# Side-chain replacements in a minibinder against a DUF4437 protein

A proline in a helix of the target, close to leucine and lysine side chains, marks the site studied here. The target is a DUF4437 domain-containing protein from Pseudomonadota, possibly one domain of it, and the binder is a 65-residue minibinder. All structures and binding effects are computed, and none has been tested experimentally.

Target sequence: MGAMNYVSLVAGLALSLTVSGVYGADDLPSGAVRITPKELKWGPGRLPGQELAPLLGDGTKPGPYVQRVKFPANYTAQAHSHPEDRTYTVISGTWYVGYGDKLDPAKLKALPAGSFHTEPANVSHFVVTKKEGAIVQISGTGPTATKFVDPAHAPKK

Starting binder sequence: NDDLTEEELEKMFEAFLVIFKDEDESEEDLRQRFQKVKEKAGGKLSNYDVFIEFMQEYMEYKSKQ

Co-folded model of the target and the binder:
């Protein structure tokens, strides 16, 4: 009921927003997020060797998400795509990204901290890092997934 | 059927050098590493897969530094 300012409607909205877990620690209004770098909750990333920290939402579920992903030094992600449009902001290190169905060094562009790029839905791309590694902030609308152009290039396990 | 010619493979290796070679690394050493990967493949891998194998070995080597 639209006129009902009762708990069931608010609880439904609040439940969706409290998935972030930040509300209880900082006494923020429902849906607000305010996080310093040291407050990030890093855990295992989606691929071996990566770490992931959510900022907003959950990329495995429908709805908007923002996350940071930490790529280790000397990492290669072979050509792959995602079903959703993504934006990337390079937070630290250097992000070497190219577009295409096969990793090709001639197509890589070095994106240092502060750089921005996009990954349109289903457009194949590939990434490398050097000794600095990289941390990138990624936004999109979930659910996300990763599809390697050549399944043999997907990490095992 | 879409494999690289030898000329295209060389251009890819040269692009690798531009992006990945550190100042303290020798181009000659990297070419020797690349050549060893080609020799170990013994014609069993496409030219592109030889390049990818080389990159994987190089990245593993750099991670142990």
């Amino acid at each position: 009921m639209g006129a009902m300012n009762y708990v069931s409607l608010v609880a439904g909205l609040a439940l969706s927003l409290t998935v972030s877990g930040v509300y209880g620690a900082d006494d923020l209004p429902s849906g607000a997020v305010r996080i310093t770098p040291k407050e990030l909750k890093w855990g295992p990333g989606r691929l071996p060797g990566q770490e992931l920290a959510p900022l907003l939402g959950d990329g495995t579920k429908p709805g908007p998400y923002v996350q940071r992903v930490k790529f280790p030094a000397n990492y290669t992600a072979q050509a792959h795509s995602h079903p959703e449009d993504r934006t990337y902001t390079v937070i630290s290190g250097t992000w070497y990204v190219g577009y295409g169905d096969k990793l090709d060094p001639a197509k890589l562009k070095a994106l240092p901290a502060g750089s921005f790029h996009t990954e349109p839905a289903n457009v194949s791309h590939f990434v490398v890092t050097k000794k600095e590694g990289a941390i990138v902030q990624i936004s999109g609308t979930g659910p996300t997934a990763t599809k390697f152009v050549d399944p043999a290039h997907a990490p095992k396990k | 059927n879409d494999d690289l010619t030898e000329e295209e493979l060389e251009k890819m290796f040269e692009a690798f050098l531009v992006i990945f070679k550190d100042e303290d690394e020798s181009e000659e050493d990297l070419r020797q590493r690349f050549q060893k990967v080609k020799e170990k493949a013994g014609g069993k891998l496409s030219n592109y897969d030889v390049f990818i194998e080389f990159m994987q070995e190089y990245m593993e080597y750099k991670s142990k530094q």

Binder helix 1 initially lies against target Pro105, Tyr96, Leu108 and Val128, while helix 3 meets target Lys102, Leu103, Pro105 and Asn74. Each trial is compared with the working design, the best so far. Replacements always refer to the binder.

## Met12Trp/Lys62Pro

Given Met12Trp/Lys62Pro, the model expects much weaker binding. Met12 in helix 1 rests on target Asp104 and Pro105, and Lys62 in helix 3 grazes target Asn74. The variant cannot be placed reliably. Tryptophan may be too bulky, or proline may disrupt the helix end.

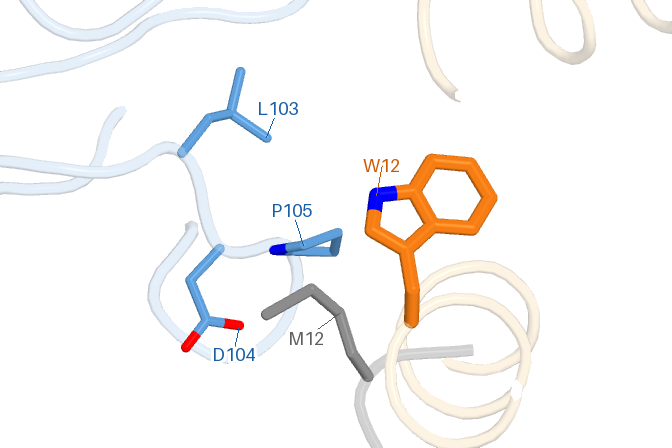
Met12Trp beside target Leu103, Asp104 and Pro105, with the old side chain gray, the new one orange and target residues blue. Here and below, any dashes link polar atoms that lie close in one sampled model; only those that persist from model to model count as bonds in the text.

## Phe20Trp

The predicted effect of Phe20Trp on target engagement is a large reduction. Phe20 in helix 1 sits against target Leu108 and Val128, and with tryptophan no dependable complex emerges. This hydrophobic patch probably has too little room for the larger ring.

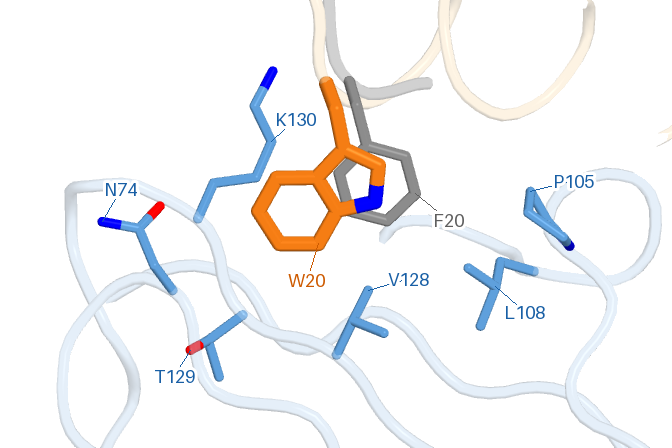
Phe20Trp with target Pro105, Leu108, Val128 and Lys130.

## Ile19Asp/Phe20Asp/Tyr48Glu

Following Ile19Asp/Phe20Asp/Tyr48Glu, the binder is predicted to bind far more weakly, and its position becomes uncertain. Ile19 and Phe20 cover target Tyr96, Leu108 and Val128. Tyr48 in helix 3 lies along target Lys102 and hydrogen-bonds to the Leu103 backbone. Burying carboxylates against these largely nonpolar surfaces is probably costly.

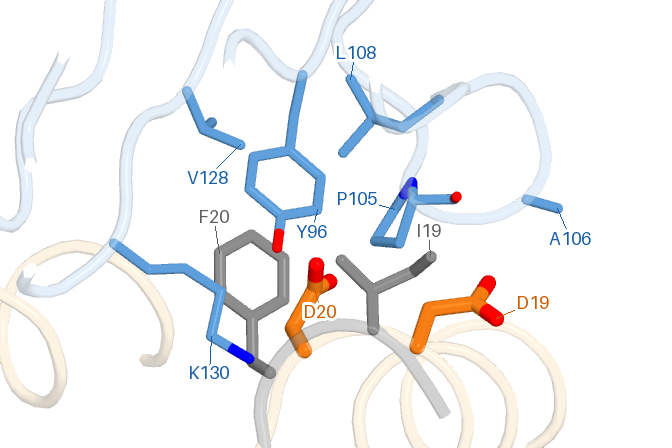
Ile19Asp and Phe20Asp, overlaid on the earlier pose, near target Tyr96, Leu108 and Val128.

## Ile52Met

Given Ile52Met, the model expects improved binding, and the variant becomes the working design. Both side chains touch target Leu103 from helix 3, so the partner is unchanged. Flexible, unbranched methionine may fit the leucine more closely, and it generally suits helices well.

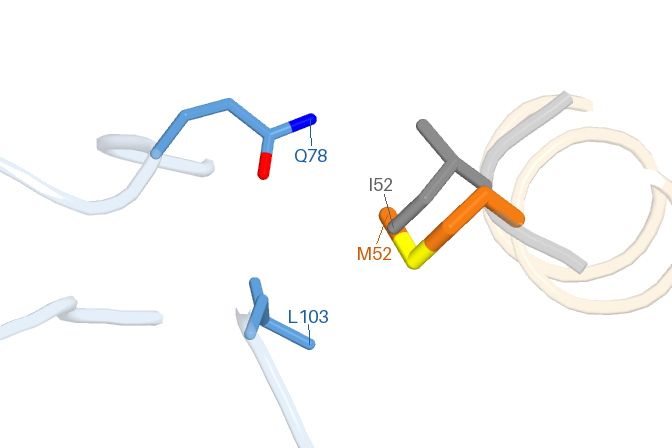
Ile52Met with target Gln78 and Leu103.

## Ala15Leu/Met52His/Met55Ser

Predicted engagement falls sharply with Ala15Leu/Met52His/Met55Ser, which yields no reliable placement. Ala15 in helix 1 fits against target Pro105 and Ala106, where leucine may be crowded. Histidine and serine also make the methionine surface facing target Leu103 more polar. Any of these changes could be responsible.

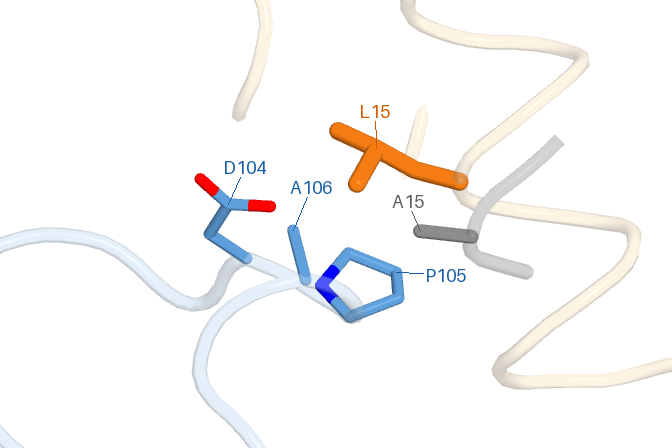
Ala15Leu, overlaid on the earlier pose, near target Asp104, Pro105 and Ala106.

## Asn1Ser/Met12Tyr/Ile19Val

Following Asn1Ser/Met12Tyr/Ile19Val, the binder is predicted to bind more strongly, and all three replacements are carried forward. Tyr12 keeps the contacts with target Asp104 and Pro105, plausibly because a flat ring suits proline. Val19 still meets target Tyr96 and hydrogen-bonds through its backbone to Lys130. Position 1 has no lasting contact before or after.

Elsewhere, binder Tyr48 gains a hydrogen bond to target Gln78 and contact with His153, and the binder's Asp2 backbone bonds to target Lys102. Binder Phe16 and Phe20 ease away from target Pro105, and Met55 from Leu103. No single replacement can be credited.

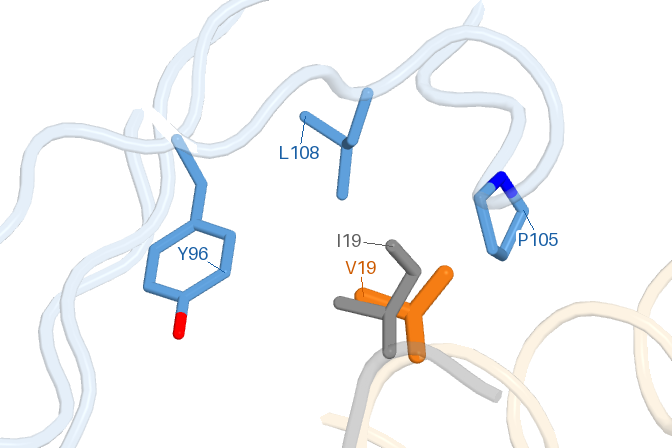
Ile19Val with target Tyr96, Pro105 and Leu108.

## Ser63Ala

Given Ser63Ala, the model expects diminished binding. Ser63, near the end of helix 3, hydrogen-bonds to target Asn74, which alanine only brushes. Binder Tyr48 and Asp49 also lose their contacts with target His153, suggesting that the hydroxyl helps position the whole helix.

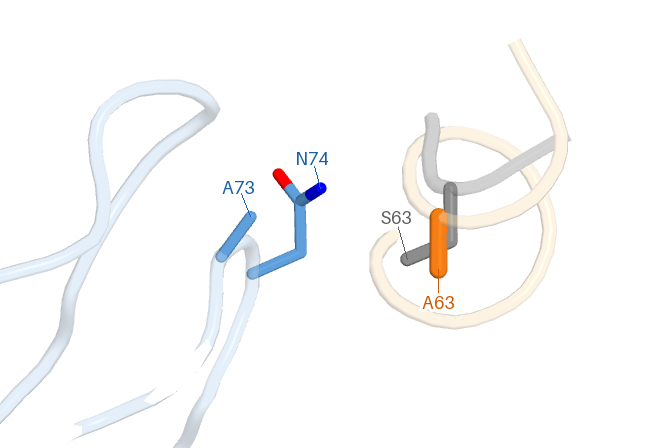
Ser63Ala with target Ala73 and Asn74.

## Tyr48Leu/Phe51Leu

The predicted effect of Tyr48Leu/Phe51Leu is a steep loss of engagement, with no credible bound arrangement. Tyr48 touches target Lys102, Leu103 and His153 and hydrogen-bonds to Gln78 and the Leu103 backbone. Phe51, a turn further along helix 3, rests on target Pro105. Leucine remains hydrophobic but offers neither a broad ring nor a hydroxyl, which probably matters here.

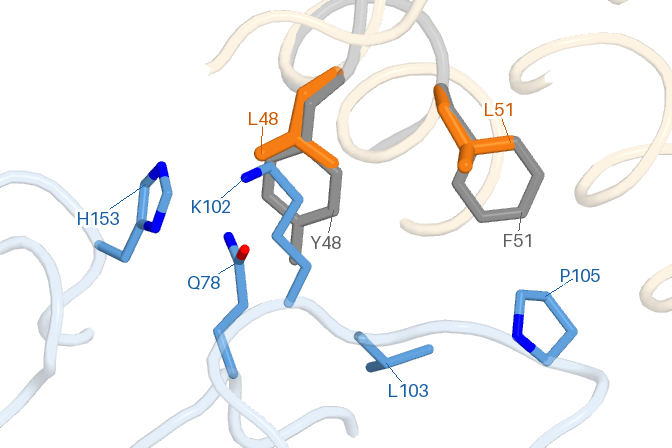
Tyr48Leu and Phe51Leu, overlaid on the earlier pose, near target Gln78, Lys102, Leu103, Pro105 and His153.

## Asp2Pro/Gln56Asn

Following Asp2Pro/Gln56Asn, the binder is predicted to bind more strongly, and this becomes the working design. Pro2 preserves the backbone hydrogen bond to target Lys102 and may stiffen the N-terminal loop. Asn56 in helix 3 lightly touches target Thr76, whereas glutamine has no persistent partner. Binder Ser1 now bonds to target Lys102 and Met55 reaches Val128, although Val19 leaves Tyr96. The two replacements' contributions cannot be separated.

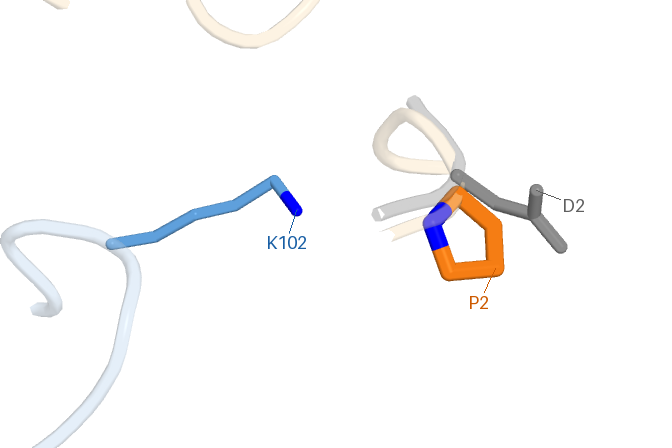
Asp2Pro with target Lys102.

## Asp3Asn/Asp49Ser/Ser63Val

Given Asp3Asn/Asp49Ser/Ser63Val, the model expects greatly diminished binding. Ser49 lacks the aspartate's hydrogen bond to target His153, and Val63 touches target Asn74 without bonding to it. Asn3 makes a new, glancing contact with target Lys102, but binder Ser1 and Leu4 disengage from that lysine. These polar losses probably outweigh binder Val19's return to target Tyr96.

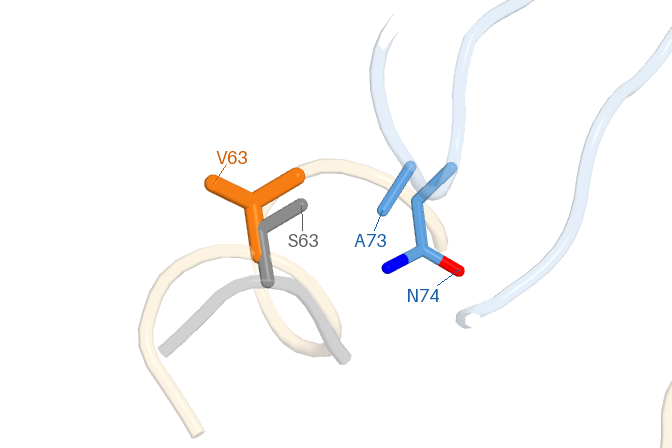
Ser63Val with target Ala73 and Asn74.

## Ser1Asp/Met59Thr

Predicted engagement is much reduced with Ser1Asp/Met59Thr. Despite its complementary charge, Asp1 only skims target Lys102, to which serine hydrogen-bonds. Thr59 keeps the methionine's contact with target Asn74, but its branched side chain may suit helix 3 less well. Binder Leu4 also loses target Lys102, and Met55 loses Val128.

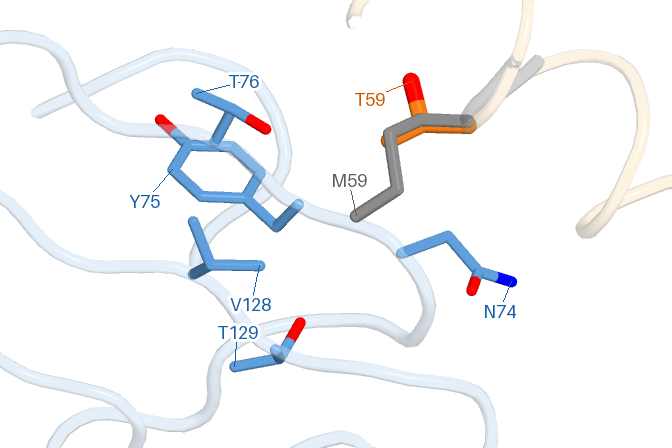
Met59Thr with target Asn74, Thr76 and Val128.

## Phe16Gln/Met59Leu

Following Phe16Gln/Met59Leu, the binder is predicted to bind much more weakly and cannot be positioned with confidence. Met59 lies against target Asn74, while Phe16 in helix 1 has only marginal contact with target Pro105. The phenylalanine may support the binder's own fold, or leucine may fit poorly at position 59.

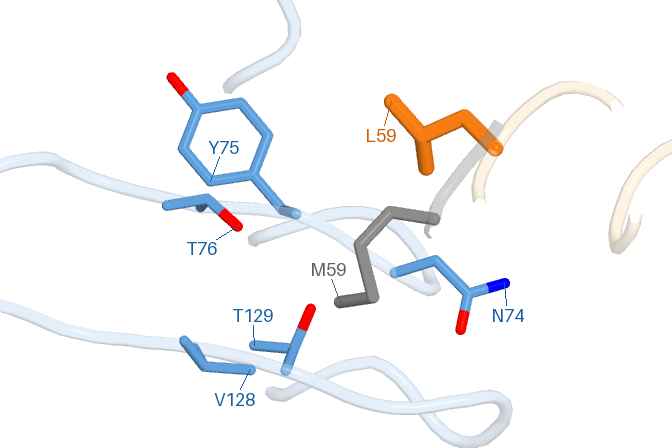
Met59Leu with target Asn74, Thr76 and Val128.

## Pro2Lys/Phe20Leu/Met55Gln

Given Pro2Lys/Phe20Leu/Met55Gln, the model expects far weaker binding. Lys2 loses the backbone bond to target Lys102 and brings a like charge near it. Leu20 retains target Leu108 and Val128, adds Tyr96 and takes over binder Val19's backbone bond to target Lys130. Gln55 exchanges contact with target Val128 for a hydrogen bond to Thr76. Binder Asp22 forms a salt bridge with target Lys130, but the loosening of binder Leu4 from target Lys102 and Tyr48 from Leu103 may count for more.

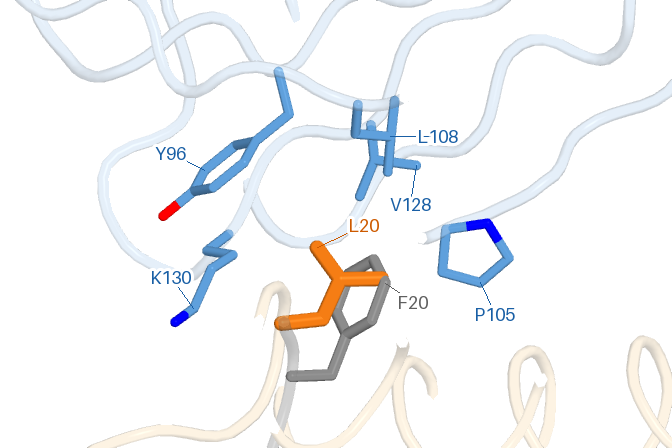
Phe20Leu with target Tyr96, Leu108, Val128 and Lys130.

## Lys62Thr

The predicted effect of Lys62Thr is a large reduction in engagement. Both side chains merely graze target Asn74, so local contacts do not explain it. Binder Ser1, Pro2 and Leu4 all release target Lys102, while Val19 regains Tyr96 and Asp22 pairs with Lys130. Threonine may destabilize helix 3 and shift the binder.

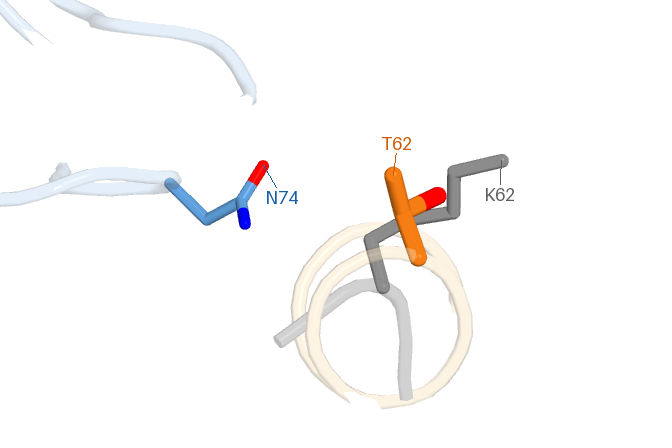
Lys62Thr with target Asn74.

## Asp49Glu/Met59Asn

Following Asp49Glu/Met59Asn, the binder is predicted to bind far more weakly. Glu49 keeps the charge but loses the hydrogen bond to target His153, suggesting that length matters. Asn59 stays against target Asn74 and adds a bond to Thr76. Binder Val19 regains target Tyr96, but Tyr48 leaves His153, and Ser1 and Leu4 leave Lys102.

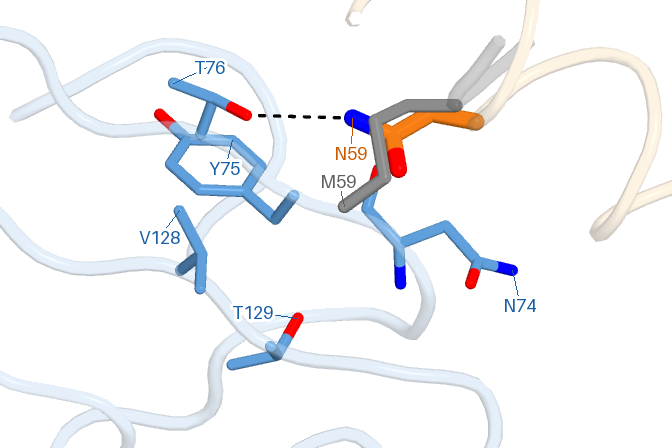
Met59Asn with target Asn74, Thr76 and Val128.

## Ser1Asp/Phe16Ile

Given Ser1Asp/Phe16Ile, the model expects greatly diminished binding, and no trustworthy complex forms. The variant removes the serine that bonds to target Lys102 and the ring bordering target Pro105. Both positions also change in earlier unfavorable trials, but never alone, so the cause remains unresolved.

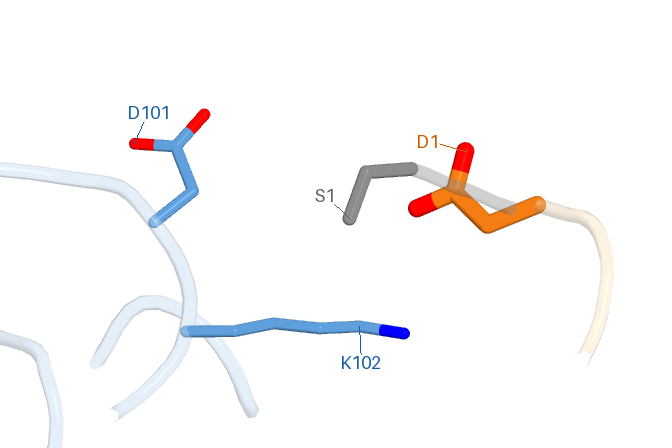
Ser1Asp with target Asp101 and Lys102.

## The final design

The best design carries Asn1Ser/Asp2Pro/Met12Tyr/Ile19Val/Ile52Met/Gln56Asn. It is predicted to bind far better than the starting binder, with a confidently modeled interface.

Final binder sequence: SPDLTEEELEKYFEAFLVVFKDEDESEEDLRQRFQKVKEKAGGKLSNYDVFMEFMNEYMEYKSKQ

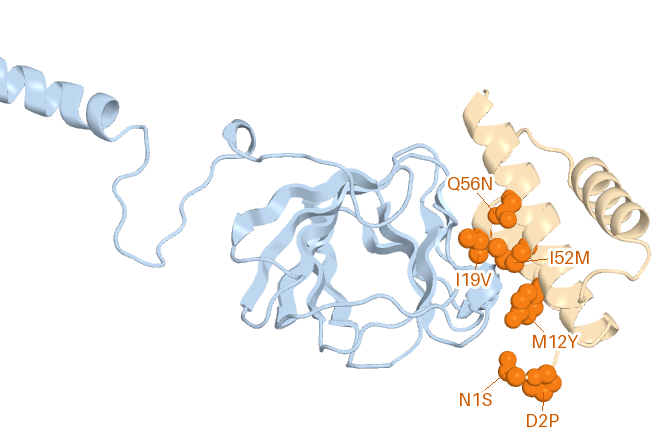
The final complex, with the target pale blue, the binder pale orange and side chains that differ from the start as orange spheres.

## What the predictions favor

The predictions favor a closely fitted, largely nonpolar center. Binder Tyr12, small Ala15, Val19 and aromatic Phe51 surround target Pro105. Phe20 and Met55 cover target Val128, with Phe20 also reaching Leu108, and flexible Met52 meets target Leu103.

Around this center, they favor precise polar contacts. Binder Tyr48 links target Gln78, Lys102, Leu103 and His153 through its ring and hydrogen bonds, and short, acidic Asp49 bonds to His153. Binder Ser63 offers a hydroxyl to target Asn74, supported by Met59, while Ser1, Pro2 and Leu4 hold target Lys102.

Single replacements argue against tryptophan at binder position 20, threonine at 62 and alanine at 63. Combined replacements argue more tentatively against charged or polar groups in the center, extra bulk at 15, and removing the rings at 16, 48 and 51. New hydrogen bonds or salt bridges do not rescue predicted binding in variants that loosen their hold on target Lys102.